Student: A tryptophan sits in a loop of our target, a fimbrial protein from Enterobacterales. How does a 91-residue minibinder engage the surface around it?

The target: MKIKTISAIAALMLTGSVYAASGDVVGTQDVTINGSIVNSTCNVSFPNDYTFAPINLSLWKSAQIQDALDSQEIGNITLSGCPASTEFNYKITTPHVTQGNVWQADAVTSDTGDVIEAVGLRMMLGANDIANVAKLDGTVQGLGTSDANGNLTVPVYAAIVKRGNPVAQDGADWTGNFKGVFTYTVSYK

The starting binder: GIEELLDSLEGMDVEEQVEVMIEVNRIVEEGPSEDEELYDRIERAFQQVQRNVMDDLIDAAHEGDPEAKAKLARLKARIVASYRSFLARRQ

Computed backbone of the complex, before any changes:
């Protein structure tokens, strides 16, 4: 049975010396309770936020287009308590994947969120190698297979990539802080 | 002209794009211009073609196709060399 509104109940309060009787309704509200029953104690953890060391502008300008100016292991995707010897998939999404370029995200300025197409971000899973670059458009890819104890640890790397020279609104070289935001999802294969 | 060549890039594969950019670079080397907006457009096109070549190189690495990877690495070297030449004259 649905109870459509409570807001009108307060308007029905009588003035004067009439006292509310026991059992008078003060209010009614629907509540939704969501839950699930799952067949696994499988847990996943993801890398924490990571901050690269600053890159000098002159180093940036001298680098080749598509060079990784810095590339670091940023943490792990860790599965524990999962079914043993089981295959897992992942996907990664980001709001600023360039159309036609699933391998990189465009960075945004930390202060205003403006896209900086000249600054690219890559993620690599398993090894710091171009063969391990992740698609960032939500394409499902293989993560790995859990061991006999139901564990899987996959190192995650991120790279800052030169796509061009960033320019401020006045045409000068841009300097400042940038970021990328990524959403990981891990699933059974 | 140069602008027509640049307009045509969007419909090309990366090998064709590299050849177009090498031709554009040759044209401006032989007939320098004072049109800074044209040079800005050429520079952006060079950067985009380099990105497109790298995307295909990543694809080839994922596919485990060593012949395609080697071909794309050579294309990358060609476009990088042409771009460096263009930048050196622009300075």
């Amino acid at each position: 049975m649905k109870i459509k509104t409570i807001s009108a109940i307060a308007a029905l309060m009588l003035t004067g010396s009439v006292y509310a009787a026991s059992g008078d309704v003060v209010g009614t509200q629907d509540v939704t309770i969501n839950g699930s029953i799952v067949n696994s104690t499988c847990n996943v953890s993801f890398p924490n936020d990571y901050t690269f060391a600053p890159i000098n502008l002159s180093l940036w300008k001298s680098a080749q287009i598509q060079d990784a100016l810095d590339s670091q292991e940023i943490g792990n995707i860790t599965l524990s308590g999962c079914p043993a010897s089981t295959e897992f998939n992942y996907k990664i999404t980001t709001p600023h994947v360039t159309q036609g370029n699933v391998w990189q995200a465009d960075a945004v300025t930390s202060d205003t969120g403006d896209v900086i197409e000249a600054v690219g971000l890559r993620m690599m899973l398993g090894a710091n190698d171009i063969a391990n670059v992740a698609k960032l458009d939500g394409t499902v890819q293989g993560l790995g297979t859990s061991d006999a104890n139901g564990n899987l640890t996959v190192p995650v790397y991120a790279a800052i990539v030169k796509r061009g020279n960033p320019v401020a609104q006045d045409g000068a070289d841009w300097t400042g802080n940038f970021k990328g935001v990524f959403t990981y999802t891990v699933s059974y294969k | 002209g140069i602008e027509e060549l640049l307009d045509s890039l969007e419909g090309m594969d990366v090998e064709e794009q590299v050849e177009v950019m090498i031709e554009v670079n040759r044209i401006v080397e032989e007939g320098p211009s004072e049109d800074e907006e044209l040079y800005d457009r050429i520079e952006r096109a060079f950067q985009q073609v380099q990105r497109n070549v790298m995307d295909d190189l990543i694809d080839a690495a994922h596919e485990g196709d060593p012949e395609a990877k080697a071909k794309l690495a050579r294309l990358k070297a060609r476009i990088v060399a042409s771009y460096r030449s263009f930048l050196a004259r622009r300075q």

Tutor: All structures and binding effects here come from computation, not experiment. The binder's helix 3 lies across that tryptophan, Trp103, while helix 4 meets target Gln64 and Ile65. Each step modifies the incumbent, the best design so far, and is judged against it.

Student: After Q47H/R51W/I58Y/Y83E, how well does it bind?

Tutor: Probably less well, so the start remains the incumbent. Binder Gln47 and Tyr83 normally touch target Ile65, Arg51 meets target Gln66 and Arg163, and Ile58 meets target Trp103 and Val133. The variant cannot be placed reliably; added bulk, or an acid beside nonpolar Ile65, may be responsible.

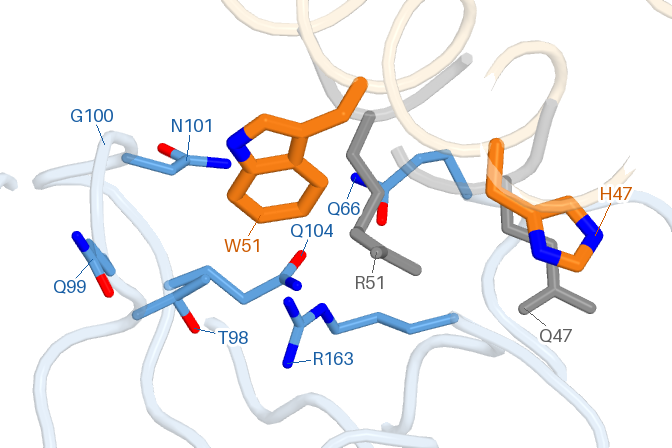
R51W and Q47H with target Gln66 and Arg163 (old side chains gray, new orange, target blue). Dashes in these pictures mark polar contacts in a single prediction; the discussion ignores those that don't recur across predictions.

Student: Would Q47L/D55Y/D59I likely compromise its hold?

Tutor: Yes, probably severely. Binder Asp55's hydrogen bond to target Asn101 is at stake, and both aspartates rest against Trp103. With no trustworthy new pose, crowding by tyrosine is only a guess.

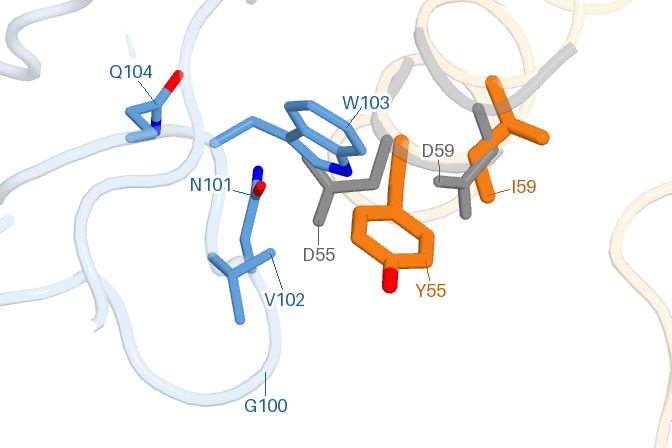
D55Y and D59I with target Asn101 and Trp103.

Student: What's the likely effect of D55E/H62L?

Tutor: Likely a large loss. The new geometry is uncertain, but leucine cannot reproduce binder His62's hydrogen bonds to the backbone of target Ala131 and Val133, and glutamate may overshoot Asn101.

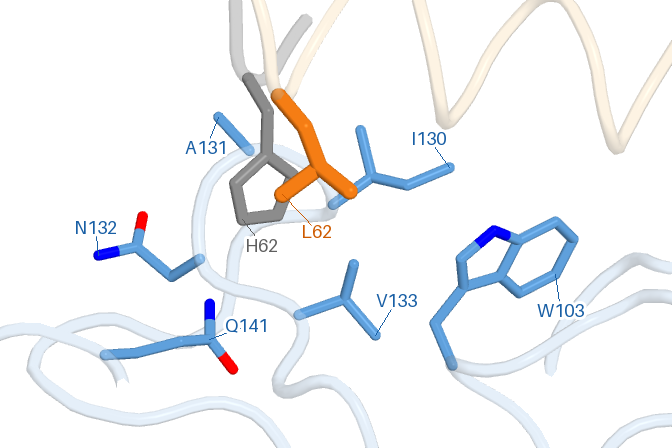
H62L with target Trp103, Ala131 and Val133.

Student: How well does it bind after R51H/I58Y?

Tutor: Probably far less well. No dependable pose emerges. Histidine may be too short to keep binder Arg51's hydrogen bond to the target's Arg163 backbone, and tyrosine too bulky beside Trp103.

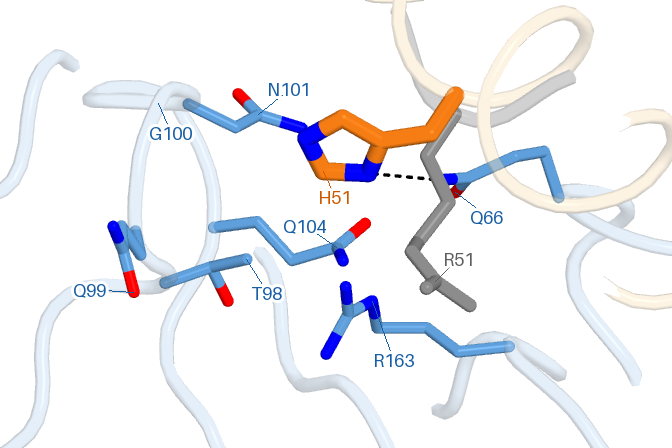
R51H with target Gln66 and Arg163.

Student: Would R51Q/M54R/A61R/H62N loosen the grip?

Tutor: Yes, greatly, by prediction. Binder Met54 lies against target Gln66 and Arg122, and Ala61 against target Ile130 and Ala131. Arginines could bring repulsion at the first spot and crowding at the second, though the variant's placement is unresolved.

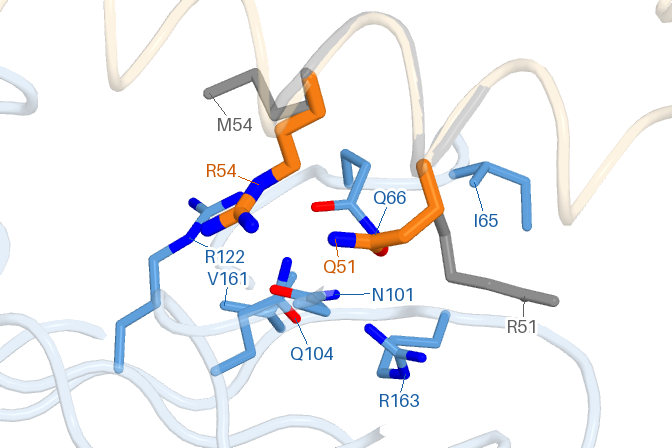
R51Q and M54R overlaid on the earlier pose, with target Gln66, Arg122 and Arg163.

Student: What should K76R/R84K do?

Tutor: Likely improve binding, making this the incumbent. In helix 4, Lys76 has no lasting partner, whereas Arg76 forms a salt bridge with target Asp67 and a hydrogen bond to the Ile65 backbone. Arginine's broad, charged tip suits that double role. Binder position 84 only brushes Gln64 either way, so Arg76 is the plausible contributor, though it isn't tested alone.

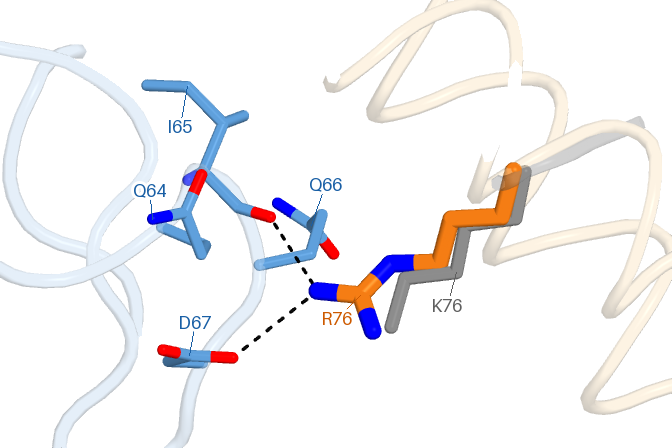
K76R with target Ile65 and Asp67.

Student: After D55A/A73E/V80I, how well does it bind?

Tutor: Probably far better, and all three carry forward. Binder Ala55 gives up the hydrogen bond to target Asn101 but still touches it, and its backbone now bonds to Trp103. Ile80 keeps valine's contact with target Gln64, while position 73 stays unengaged. Binder Asp40, Glu43 and Arg44 also gain contact with target Val167. Perhaps the smaller side chain lets helix 3 settle closer, but the credit belongs to the set.

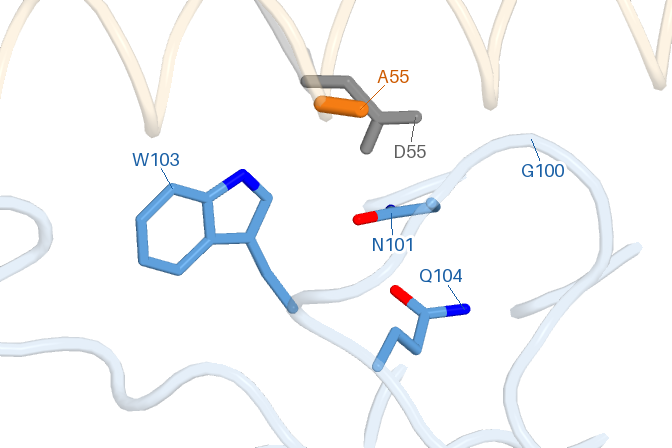
D55A with target Asn101 and Trp103.

Student: Would D40S/R44T compromise the hold?

Tutor: Yes, it likely would. Both shorter side chains leave target Val167, and binder Arg44's salt bridge to target Glu117 disappears. Binder Glu43 also loses Val167, and Gln47 loses target Gly164 and Asn165, suggesting this stretch of helix needs reach.

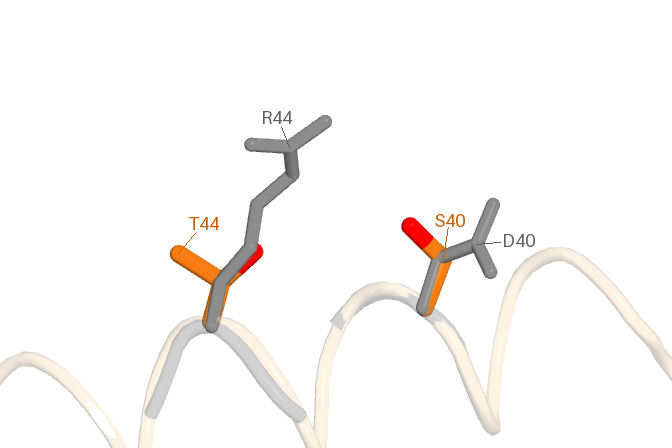
R44T and D40S, with the old binder overlaid on the new pose and no target residue near enough to draw.

Student: What's the likely effect of E37N/E43L/R51K/K84F?

Tutor: Likely a steep drop in binding. In the incumbent, Glu43 touches target Val167, Lys84 hydrogen-bonds to target Gln64, and Glu37 is peripheral. The new contacts are unclear, but phenylalanine cannot make that bond, and lysine may not replace Arg51 against the target backbone.

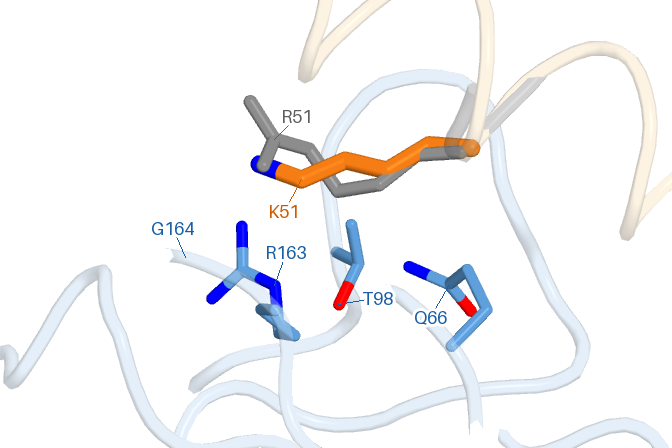
R51K with target Gln66 and Arg163.

Student: How does it bind after E43K/N52L/R90K?

Tutor: Probably much more weakly. Binder Asn52 and Arg90 only graze the target, and Glu43's partner, Val167, is uncharged. Without a credible new pose, the contacts don't explain so large a loss.

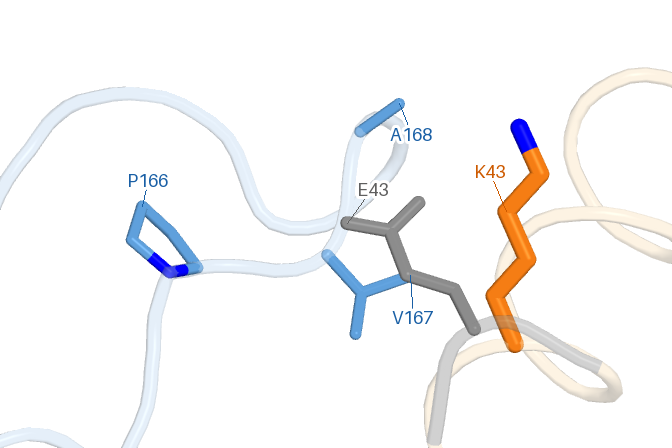
E43K overlaid on the earlier pose, with target Val167.

Student: Would A55Y/I58A/A61G/R76A weaken the hold?

Tutor: Yes, probably by a lot. The set removes binder Arg76's salt bridge and trims Ile58, which nestles among target Trp103, Arg122, Ile130 and Val133. Tyrosine may also crowd Asn101, and glycine may destabilize the helix, but no reliable structure settles it.

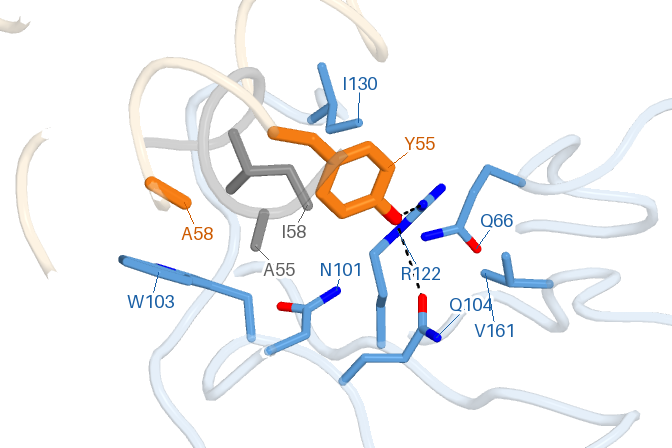
A55Y and I58A with target Asn101, Trp103, Arg122 and Ile130.

Student: What's expected from E36N/D59V/R76Y/Y83F?

Tutor: A large predicted loss. Tyrosine cannot form the salt bridge to target Asp67, and phenylalanine lacks the hydroxyl that lets binder Tyr83 bond to target Asn165. Binder Asp59's contact with Trp103 may suffer too, while Glu36 is marginal. The pose is undetermined, so these are inferences.

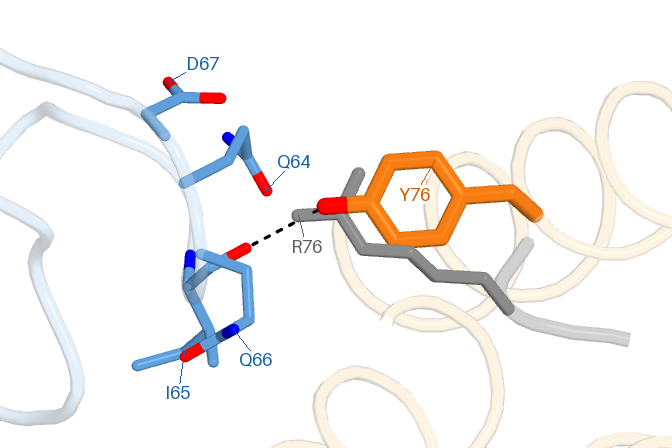
R76Y with target Ile65 and Asp67.

Student: After Q50G/R51L/M54F/R90H, how well does it bind?

Tutor: Probably far less well. Binder Leu51 adds contacts with target Thr98 and Asn101, and Phe54 with target Ile130. However, the bond to Arg163's backbone goes, Gly50 only skims target Ile65, and binder positions 40, 43, 44 and 90 leave Val167. Extra nonpolar contact apparently cannot compensate.

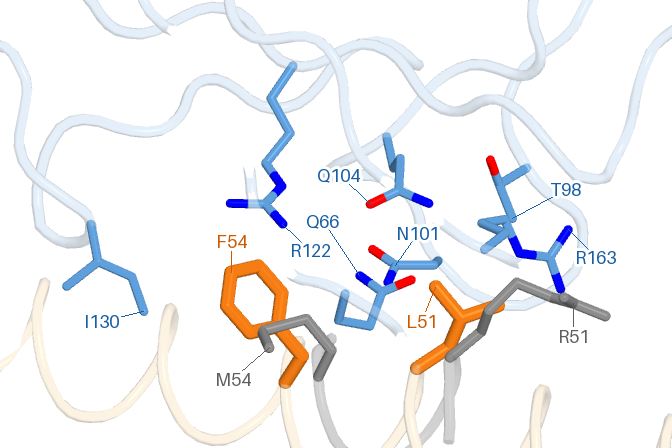
R51L and M54F with target Gln66, Thr98, Ile130 and Arg163.

Student: Would E36T/H62Y/R76Y compromise the grip?

Tutor: Yes, likely badly. The incumbent's His62 leans on target Trp103 and bonds to Gln141, where tyrosine may not fit, and the charge facing Asp67 is again removed. The variant has no convincing pose to separate these causes.

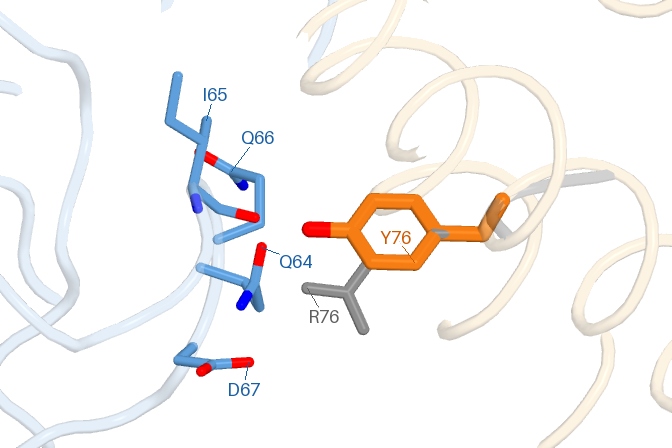
R76Y overlaid on the earlier pose, with target Ile65 and Asp67.

Student: What's the likely effect of E36D/I58F/D59E/Y83F?

Tutor: Likely a major loss. Binder Phe58 keeps isoleucine's partners, and Glu59 gains a salt bridge to target Lys135. But Phe83 loses the bond to target Asn165 and hardly reaches Ile65, Asp36 is unengaged, and helix 3 releases Val167. The larger ring at 58 might be displacing the helix.

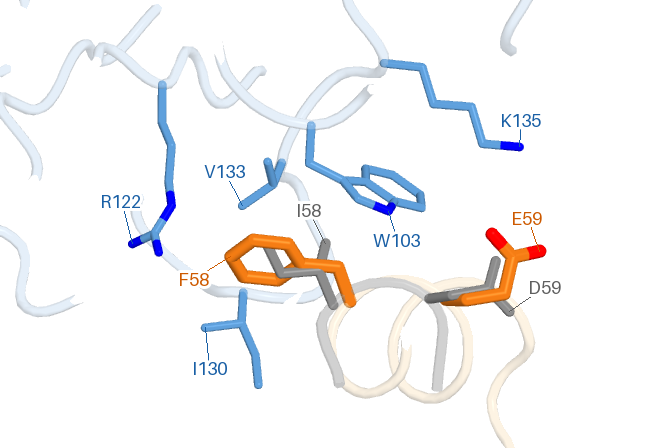
I58F and D59E with target Trp103, Val133 and Lys135.

Student: How well does it bind after D13S/D59E/A68R/L87E?

Tutor: Probably better, and this becomes the incumbent. Binder Glu59 rests on Trp103 as aspartate does, and the other three positions have no stable target contact before or after. The contacts leave this gain unexplained.

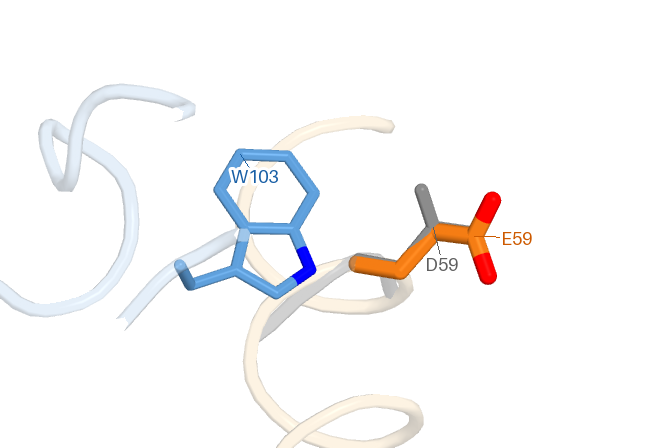
D59E with target Trp103.

Student: Would R44L/Q47F compromise the hold?

Tutor: Yes, probably heavily. Binder Phe47 still touches target Ile65 and Gly164 but lacks glutamine's amide for bonding to the Asn165 backbone. Binder positions 40, 43 and 44 lose Val167, and Gln48 loses its bond to the target's Gln99 backbone. These loops seem to suit polar partners.

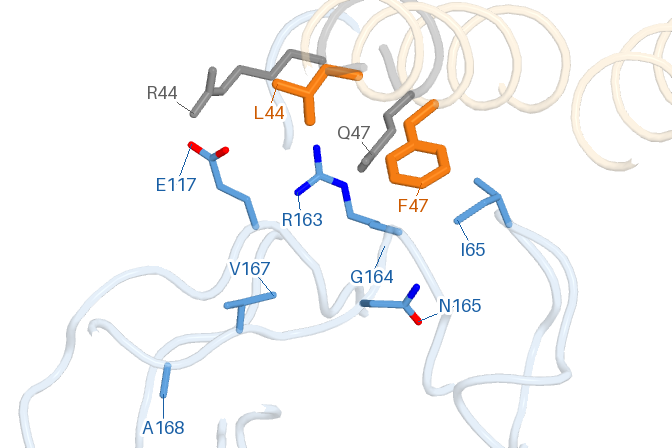
Q47F and R44L with target Ile65, Gly164, Asn165 and Val167.

Student: Which design comes out best?

Tutor: The one combining K76R/R84K, D55A/A73E/V80I and D13S/D59E/A68R/L87E. It is predicted to bind far better than the start, with a confidently modelled interface.

Its sequence: GIEELLDSLEGMSVEEQVEVMIEVNRIVEEGPSEDEELYDRIERAFQQVQRNVMADLIEAAHEGDPERKAKLERLRARIIASYKSFEARRQ

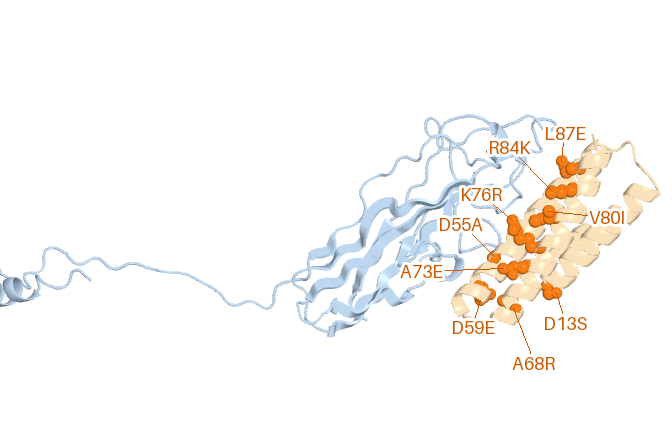
The final complex, target pale blue and binder pale orange, with side chains changed from the start as orange spheres.

Student: So what does this target want from a binder?

Tutor: Around target Trp103 and Ile130, the predictions favor small Ala55 and Ala61, aliphatic Met54 and Ile58, an acid at 59, and hydrogen-bonding His62. Further along helix 3, they favor Gln47, Gln48 and Arg51 bonding to target loop backbones, with Asp40, Glu43 and Arg44 reaching target Val167. On helix 4, they favor Arg76 for target Asp67, Ile80 for Gln64, and Tyr83 for Ile65 and Asn165.

They disfavor sets that put aromatic rings at binder positions 55 or 58, replace Arg51, His62 or Arg76, or sacrifice the Val167 contacts. Because every step combines substitutions, each single-position preference remains an inference.